# Editing a nanobody against the metallopeptidase ImmA

The target is ImmA, a metallopeptidase from Bacillota, and the sequence here may cover just one domain of it. The binding site is mostly helical, with neighboring loops and a little strand, and it mixes hydrophobic and charged side chains.

Target sequence: MVKLSILTISDIVDSIKKSYDVRNLKELCRDLSIILMYSGMGKTENACKGFFLTHSKIKTITINTDLPELIQNIVLAHELGHAILHKNATSHLFHEFQLFDEVSTLEYEANIFAAEMLLDDDVVLEYLNENYSFFQVASKLNVPVELLDFKFKILKQKGYKLISPINTKNTFLKRDLGGDYYE

Starting nanobody: EVQLVESGGGLVQPGGSLRLSCAASGRTDSIDAMAWFRQAPGQEREFVAGIRLDISFILYADSVRGRFTNSRDNSKNTLYLQMNSLRAEDTAVYYCAASLDNVVLLFKKESFYDYWGQGTLVTVSS

Predicted starting complex, target first:
């Protein structure tokens, strides 16, 4: 399975931002002919946060309405990462793949996509130049530290000397159903 | 298999316009993405514009954004590139490319595309 580099994902996101209005991800879904659905899926730690599904050539993203709206938007950016970067990977030809390794790689790429979509380089770097800590920057941006951790991975690949105090799991936005990967 | 045939190239003055066509035939139902690439003499082939056929997703290279428009005629399996405000730097052989049945979308990379046309020459000269 081909892995996307951080810089390749960043270049794709940059192209998207130049071609589409990405300030409202709901409108981006409309522009891309992706059906956006909202459904209560629980508030527990293991509850599904959202998923991207292709059925009969129809592309649908479903977002858990029981999540805070900020988290819903982050999950939407993550699922858009799957829609844009990943074709349906649940083809019957992939049943023999190591599911954890394959899912973890795709989730990493979607998280990189989400971080790049939602966090501008200049805004993050400006806060760091003002000597705010990693946690203070996340607070100032009103985002989970996990998303900022992925953004730091992007900035490090771009040549900035940054150290994240945490190591976020690639699956932090995925729990049970995993869209097409788990059926 | 898929066959791609470009047309519409030619000589045009700076500031002028051309419309390129890429007619696809064969297994066209399996095409996931189509793109235009171009190659100037002595240069590497570069991405110009691309379109995802499974969602309404279109990308442009920075050098052509705002001047070129990618569009598709579904009834004829034809990809169009409307090129406006042409510059000398746009002089190149333009290639149509198509990708089938890929899991990961490396949309701007040559290696992502399985099928290529023969190219059509666009010359922008005074």
């Amino acid at each position: 399975m081909v892995k996307l580099s951080i810089l390749t994902i960043s270049d794709i996101v940059d192209s998207i931002k130049k071609s589409y209005d990405v300030r409202n991800l709901k409108e981006l879904c409309r522009d891309l002919s992706i059906i956006l659905m909202y459904s209560g899926m629980g508030k527990t730690e293991n509850a599904c946060k959202g998923f991207f599904l292709t059925h009969s050539k129809i592309k649908t993203i479903t977002i858990n309405t029981d999540l805070p709206e900020l988290i819903q938007n982050i999950v939407l950016a993550h699922e858009l990462g799957h829609a844009i970067l990943h074709k349906n990977a649940t083809s019957h030809l992939f049943h023999e793949f190591q599911l954890f390794d394959e899912v973890s790689t795709l989730e990493y790429e979607a998280n990189i996509f989400a971080a790049e979509m939602l966090l501008d380089d200049d805004v993050v770097l400006e806060y760091l130049n003002e000597n705010y800590s990693f946690f203070q920057v996340a607070s100032k941006l009103n985002v989970p530290v996990e998303l900022l951790d992925f953004k730091f991975k992007i900035l490090k690949q771009k040549g900035y000397k940054l150290i994240s105090p945490i190591n976020t799991k690639n699956t932090f936005l995925k729990r049970d159903l995993g869209g097409d990967y788990y059926e | 298999e898929v066959q791609l045939v470009e047309s519409g190239g030619g000589l045009v003055q700076p500031g002028g316009s051309l419309r390129l066509s890429c007619a696809a035939s064969g297994r066209t139902d399996s095409i996931d993405a189509m793109a235009w690439f171009r190659q100037a003499p002595g240069q590497e082939r570069e991405f110009v514009a691309g379109i995802r056929l499974d969602i309404s997703f279109i990308l442009y290279a920075d050098s052509v954004r705002g001047r070129f428009t990618n569009s598709r005629d579904n009834s004829k399996n034809t990809l169009y590139l409307q090129m406006n405000s042409l510059r000398a730097e746009d002089t190149a052989v333009y290639y149509c490319a198509a990708s089938l049945d890929n899991v990961v979308l490396l949309f701007k990379k040559e290696s992502f595309y399985d099928y290529w046309g023969q190219g059509t020459l666009v010359t922008v000269s005074s």

None of these binders has been made or assayed, so all structures and binding effects are predictions. Numbering is sequential along each chain and follows no antibody scheme. Each design is made from and compared with the baseline, meaning the best design so far.

## Design 1: F57V

Predicted affinity is far lower with F57V. In CDR2, Phe57 rests against a hydrophobic patch formed by target Ile16, Tyr20, Leu32 and Ile84. The variant has no reliable pose, but short, beta-branched valine plausibly covers this patch poorly.

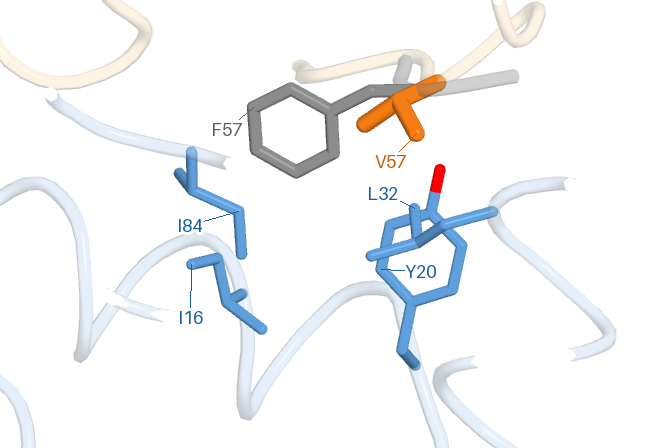
F57V laid onto the baseline pose, with the old side chain gray, the new one orange, and target Ile16, Tyr20, Leu32 and Ile84 blue. These views use one predicted model apiece and draw its polar contacts as dashes; some don't hold up in repeat predictions, and the text doesn't count them.

## Design 2: D54R

D54R is expected to hurt badly. Asp54 in CDR2 forms a salt bridge with target Lys59. Arginine would replace that attraction with repulsion, which may be why the variant cannot be placed with confidence.

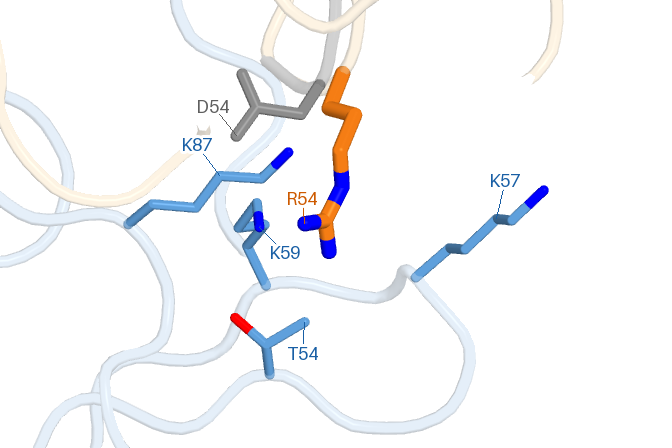
D54R on the baseline pose, with target Thr54, Lys57, Lys59 and Lys87.

## Design 3: I55E

By the score, I55E is far inferior. Ile55 in CDR2 lies against target Leu32, Ile34 and Lys59, while the glutamate version finds no convincing pose. Putting a charge beside two hydrophobic residues probably costs more than the nearby lysine can repay.

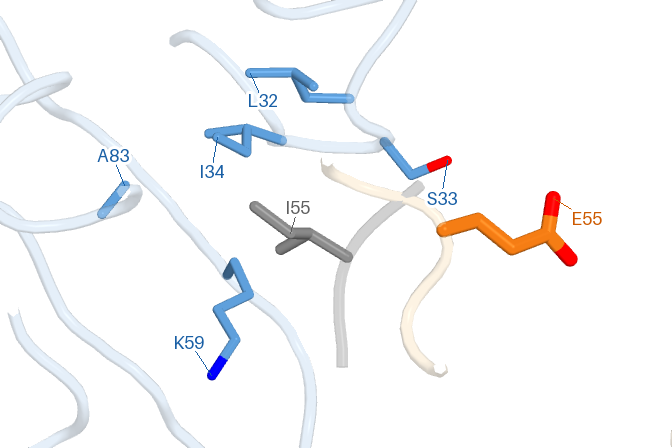
I55E on the baseline pose, near target Leu32, Ile34 and Lys59.

## Design 4: R52I

With R52I, predicted affinity is much lower. Arg52 in CDR2 hydrogen bonds to the backbone of target Ala83 and Ile84. An isoleucine side chain has no donor to offer, a likely reason the modelled complex becomes uncertain.

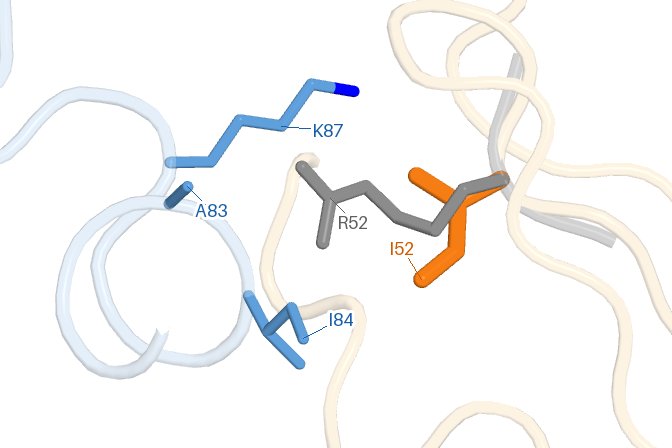
R52I beside target Ala83, Ile84 and Lys87.

## Design 5: R52V

R52V is expected to hurt severely. Valine cannot replace arginine's hydrogen bonds to the target backbone either, and no dependable pose emerges. The trouble therefore seems to be the loss of reach and polarity.

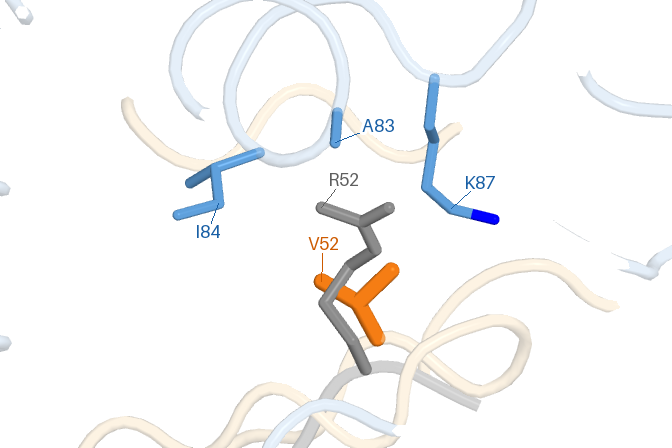
R52V beside target Ala83, Ile84 and Lys87.

## Design 6: D32V

Predicted affinity is about the same with D32V. Asp32 in CDR1 forms a salt bridge with target Lys87, and valine keeps only the packing. Binder Asp101 now pairs with that lysine, which may compensate. The starting nanobody remains the baseline.

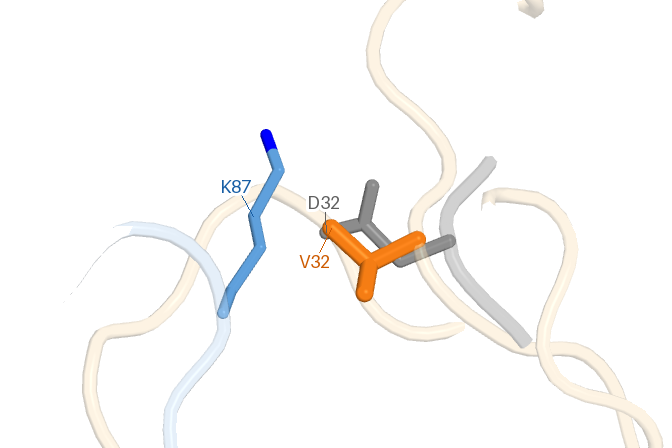
D32V next to target Lys87.

## Design 7: V104F

V104F is inferior by the score. Val104 in CDR3 touches target Leu4, whereas the phenylalanine variant has no trustworthy pose. The ring may be awkward to accommodate, but there are no new contacts to confirm that.

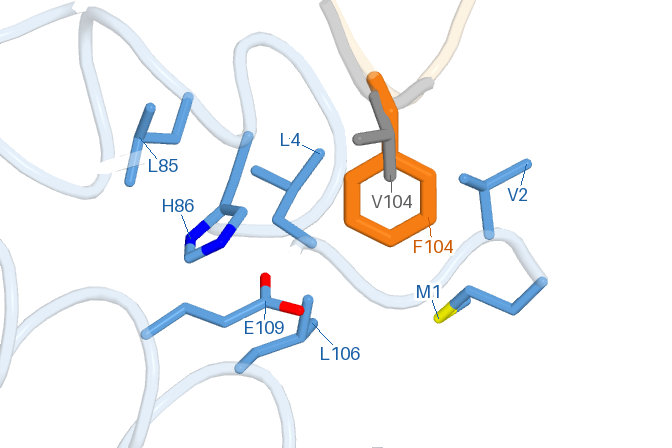
V104F among target Val2, Leu4, His86, Leu106 and Glu109.

## Design 8: L106H

Predicted affinity is much higher with L106H, which becomes the baseline. Binder Leu106 in CDR3 contacts target Leu4, and histidine keeps that contact while also reaching target Thr8. A flat, partly polar ring may suit the boundary between leucine and threonine, though the contact change is modest for such a large gain.

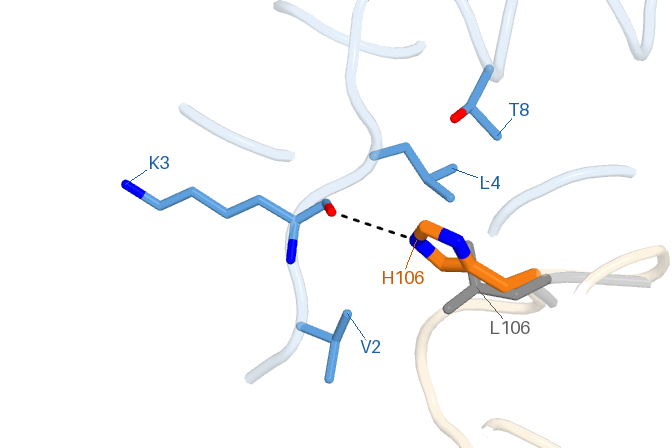
L106H with target Val2, Lys3, Leu4 and Thr8.

## Design 9: F57I

F57I is expected to hurt a great deal. Phenylalanine's packing around target Tyr20 and Leu32 gives way to an unreliable pose. Isoleucine, like valine, branches right next to the backbone, which suggests that shape matters here as well as hydrophobicity.

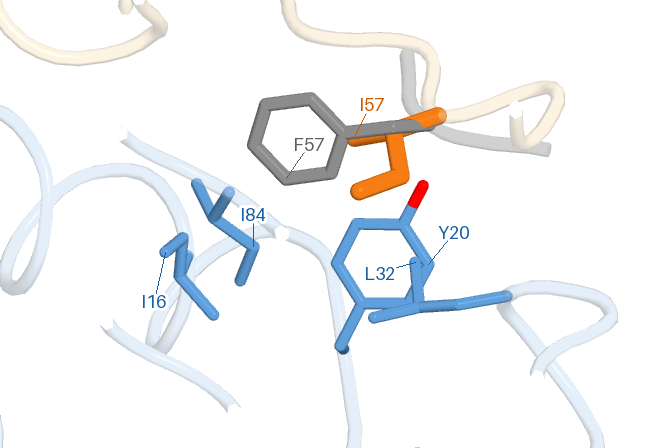
F57I on the baseline pose, with target Ile16, Tyr20, Leu32 and Ile84.

## Design 10: F57L

F57L is superior by the score and joins L106H in the baseline. Leucine stays against target Tyr20 and Leu32 but loses Ile16 and Ile84 in this model, so contacts alone do not explain the gain. Like phenylalanine, it branches farther from the backbone than valine or isoleucine, which may let it fit.

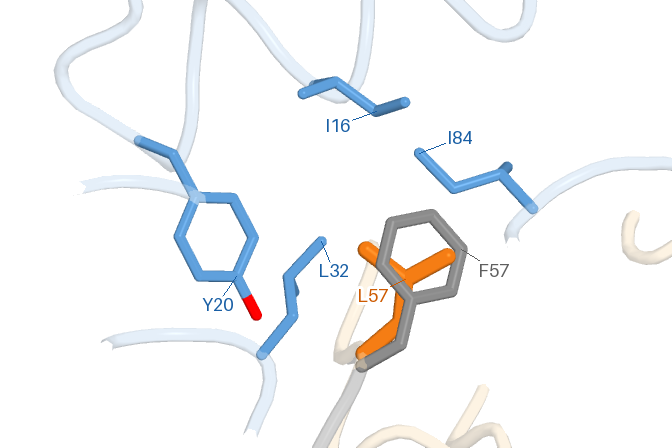
F57L facing target Ile16, Tyr20, Leu32 and Ile84.

## Design 11: K108T

Predicted affinity is lower with K108T. Lys108 in CDR3 makes a salt bridge with target Asp11 and a hydrogen bond to target Ser15. Threonine makes no lasting contact, presumably because it is too short and carries no charge.

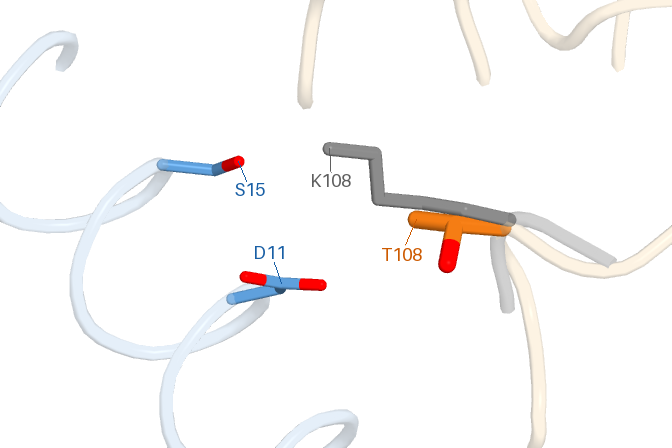
K108T opposite target Asp11 and Ser15.

## Design 12: V104I

V104I is expected to hurt. Both side chains touch target Met1 and Leu4, and binder Asp101 even gains a salt bridge with target Lys87. The contacts leave this loss unexplained.

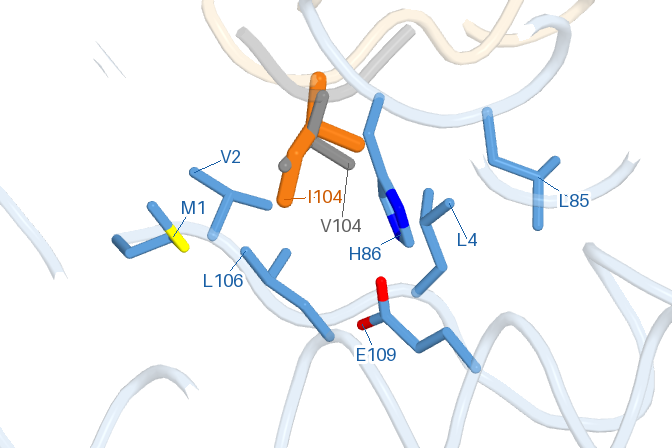
V104I near target Met1, Val2, Leu4 and His86.

## Design 13: L105F

L105F is expected to help, and it is carried forward with L106H and F57L. This CDR3 position keeps its backbone hydrogen bond with the backbone of target Leu85, and the new ring adds packing against target Lys87. Lysine's long hydrocarbon stem is a good surface for a ring, which probably accounts for the gain.

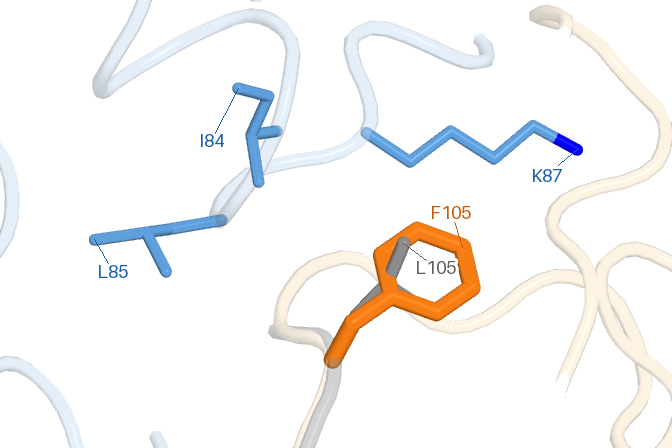
L105F alongside target Ile84, Leu85 and Lys87.

## Design 14: D54E

By the score, D54E is far inferior. Glutamate preserves the salt bridge with target Lys59, but binder Ser56 stops packing against target Leu32, and binder Phe105 against target Lys87. A like-charge approach between binder Arg65 and target Lys18 also disappears, without rescuing the design. The extra methylene may nudge the whole nanobody out of position.

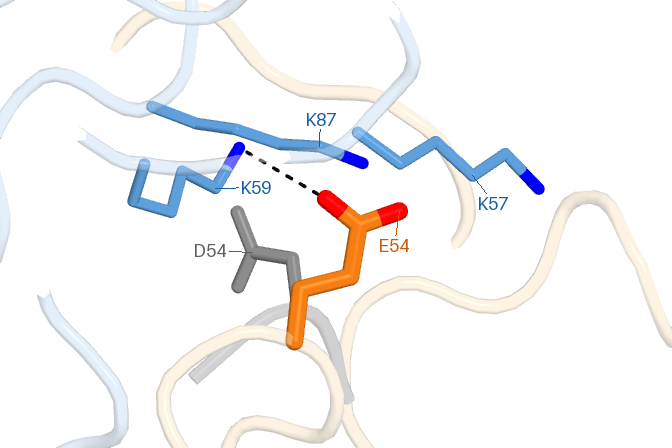
D54E with target Lys57, Lys59 and Lys87.

## Design 15: F107Y

F107Y leaves predicted affinity essentially unchanged, so the baseline stands. Phe107 in CDR3 only grazes target Ile12 and Ile84, while tyrosine settles against Ile12 and hydrogen bonds to target Asp11. Meanwhile binder Lys108 loses its packing with Asp11 and its hydrogen bond to target Ser15, so the changes may cancel.

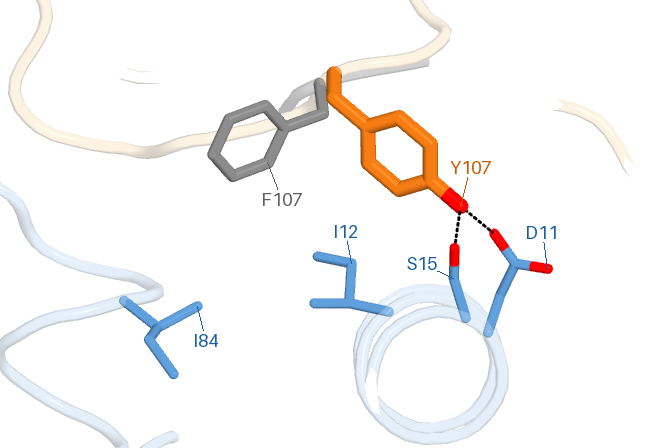
F107Y near target Asp11, Ile12, Ser15 and Ile84.

## Design 16: R52H

Predicted affinity is far lower for R52H, and its pose is uncertain. Histidine can donate hydrogen bonds, but it is shorter than arginine and mostly neutral. It probably cannot engage the backbone of target Ala83 and Ile84 as arginine does.

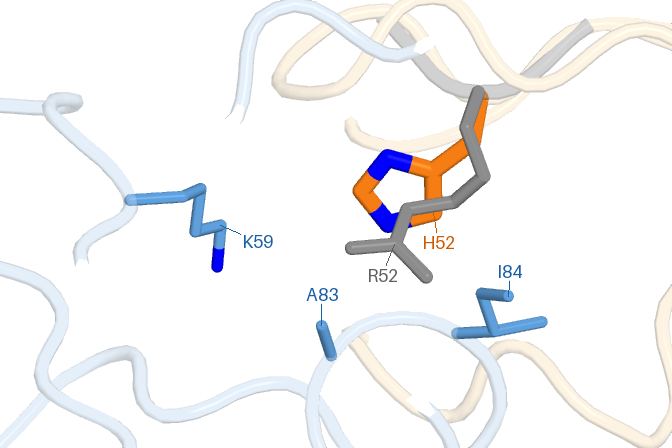
R52H on the baseline pose, with target Lys59, Ala83 and Ile84.

## Design 17: V104Y

V104Y is about level with the baseline by the score and is not kept. Where valine touches target Leu4, tyrosine also reaches target Val2, His86 and Leu106, and hydrogen bonds to the Val2 backbone. That bond may explain why this ring is tolerated when phenylalanine is not, but the wider footprint brings no net benefit.

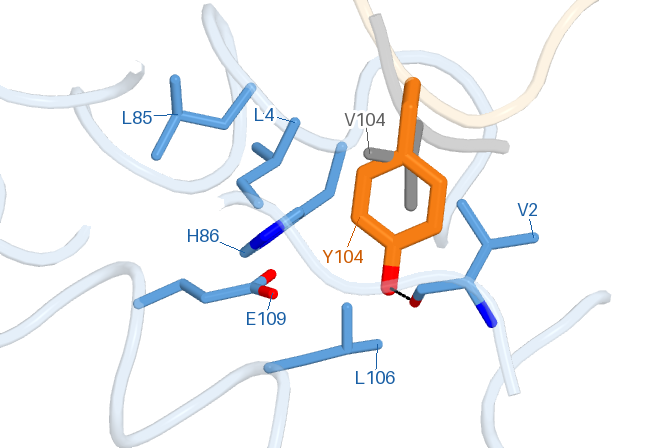
V104Y among target Val2, Leu4, His86 and Leu106.

## Design 18: S56N

S56N is expected to hurt. Ser56 in CDR2 nestles against target Leu32, pairs with its backbone, and hydrogen bonds to target Ser33 and Tyr20. Asparagine retains only the bond from its own backbone to Tyr20, suggesting too little room for a larger residue. Among other shifts, binder Arg65 and Val103 lose hydrogen bonds to target Ser19 and Lys87, respectively.

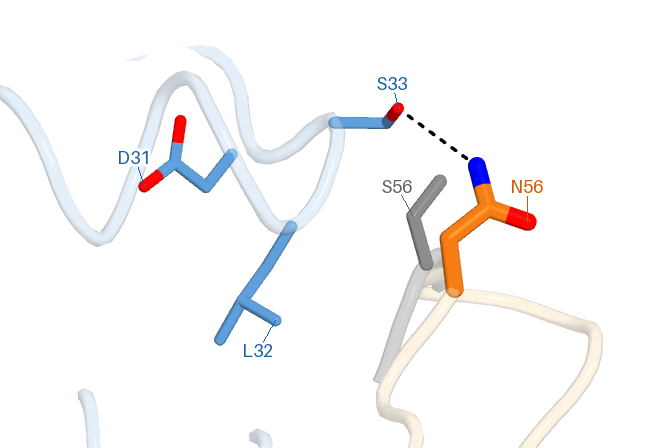
S56N beside target Asp31, Leu32 and Ser33.

## The final design: F57L, L105F and L106H

The best overall is design 13, with a confidently modelled interface and much higher predicted affinity than the starting nanobody.

Final sequence: EVQLVESGGGLVQPGGSLRLSCAASGRTDSIDAMAWFRQAPGQEREFVAGIRLDISLILYADSVRGRFTNSRDNSKNTLYLQMNSLRAEDTAVYYCAASLDNVVFHFKKESFYDYWGQGTLVTVSS

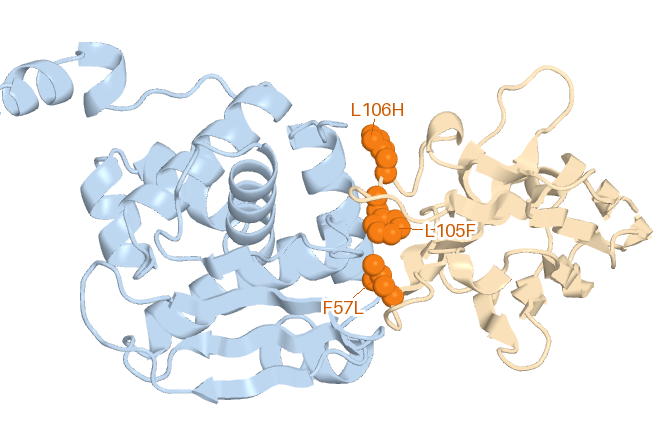
The final complex, with the target pale blue, the binder pale orange, and side chains that differ from the start as orange spheres.

## What this target wants from a binder

The predictions favor a closely fitted CDR2. That means arginine at 52 to reach the target backbone, aspartate at 54 to pair with target Lys59, hydrophobic isoleucine at 55, and small serine at 56. At 57, leucine does best against the patch around target Tyr20 and Leu32, followed by phenylalanine.

In CDR3, they favor phenylalanine at 105 against target Lys87, histidine at 106 near target Leu4, and lysine at 108 for target Asp11. Histidine's contact with target Thr8 is absent from the final model, so the reason for its benefit remains uncertain. Valine is sufficient at 104, and D32V, V104Y and F107Y are each tolerated without gain.

The predictions argue against shortening binder Arg52 or Lys108, reversing or lengthening Asp54, putting an acid at 55, enlarging Ser56, using beta-branched residues at 57, or placing isoleucine or phenylalanine at 104. Length and branching appear to matter as much as chemical class, since even aspartate to glutamate carries a large predicted cost.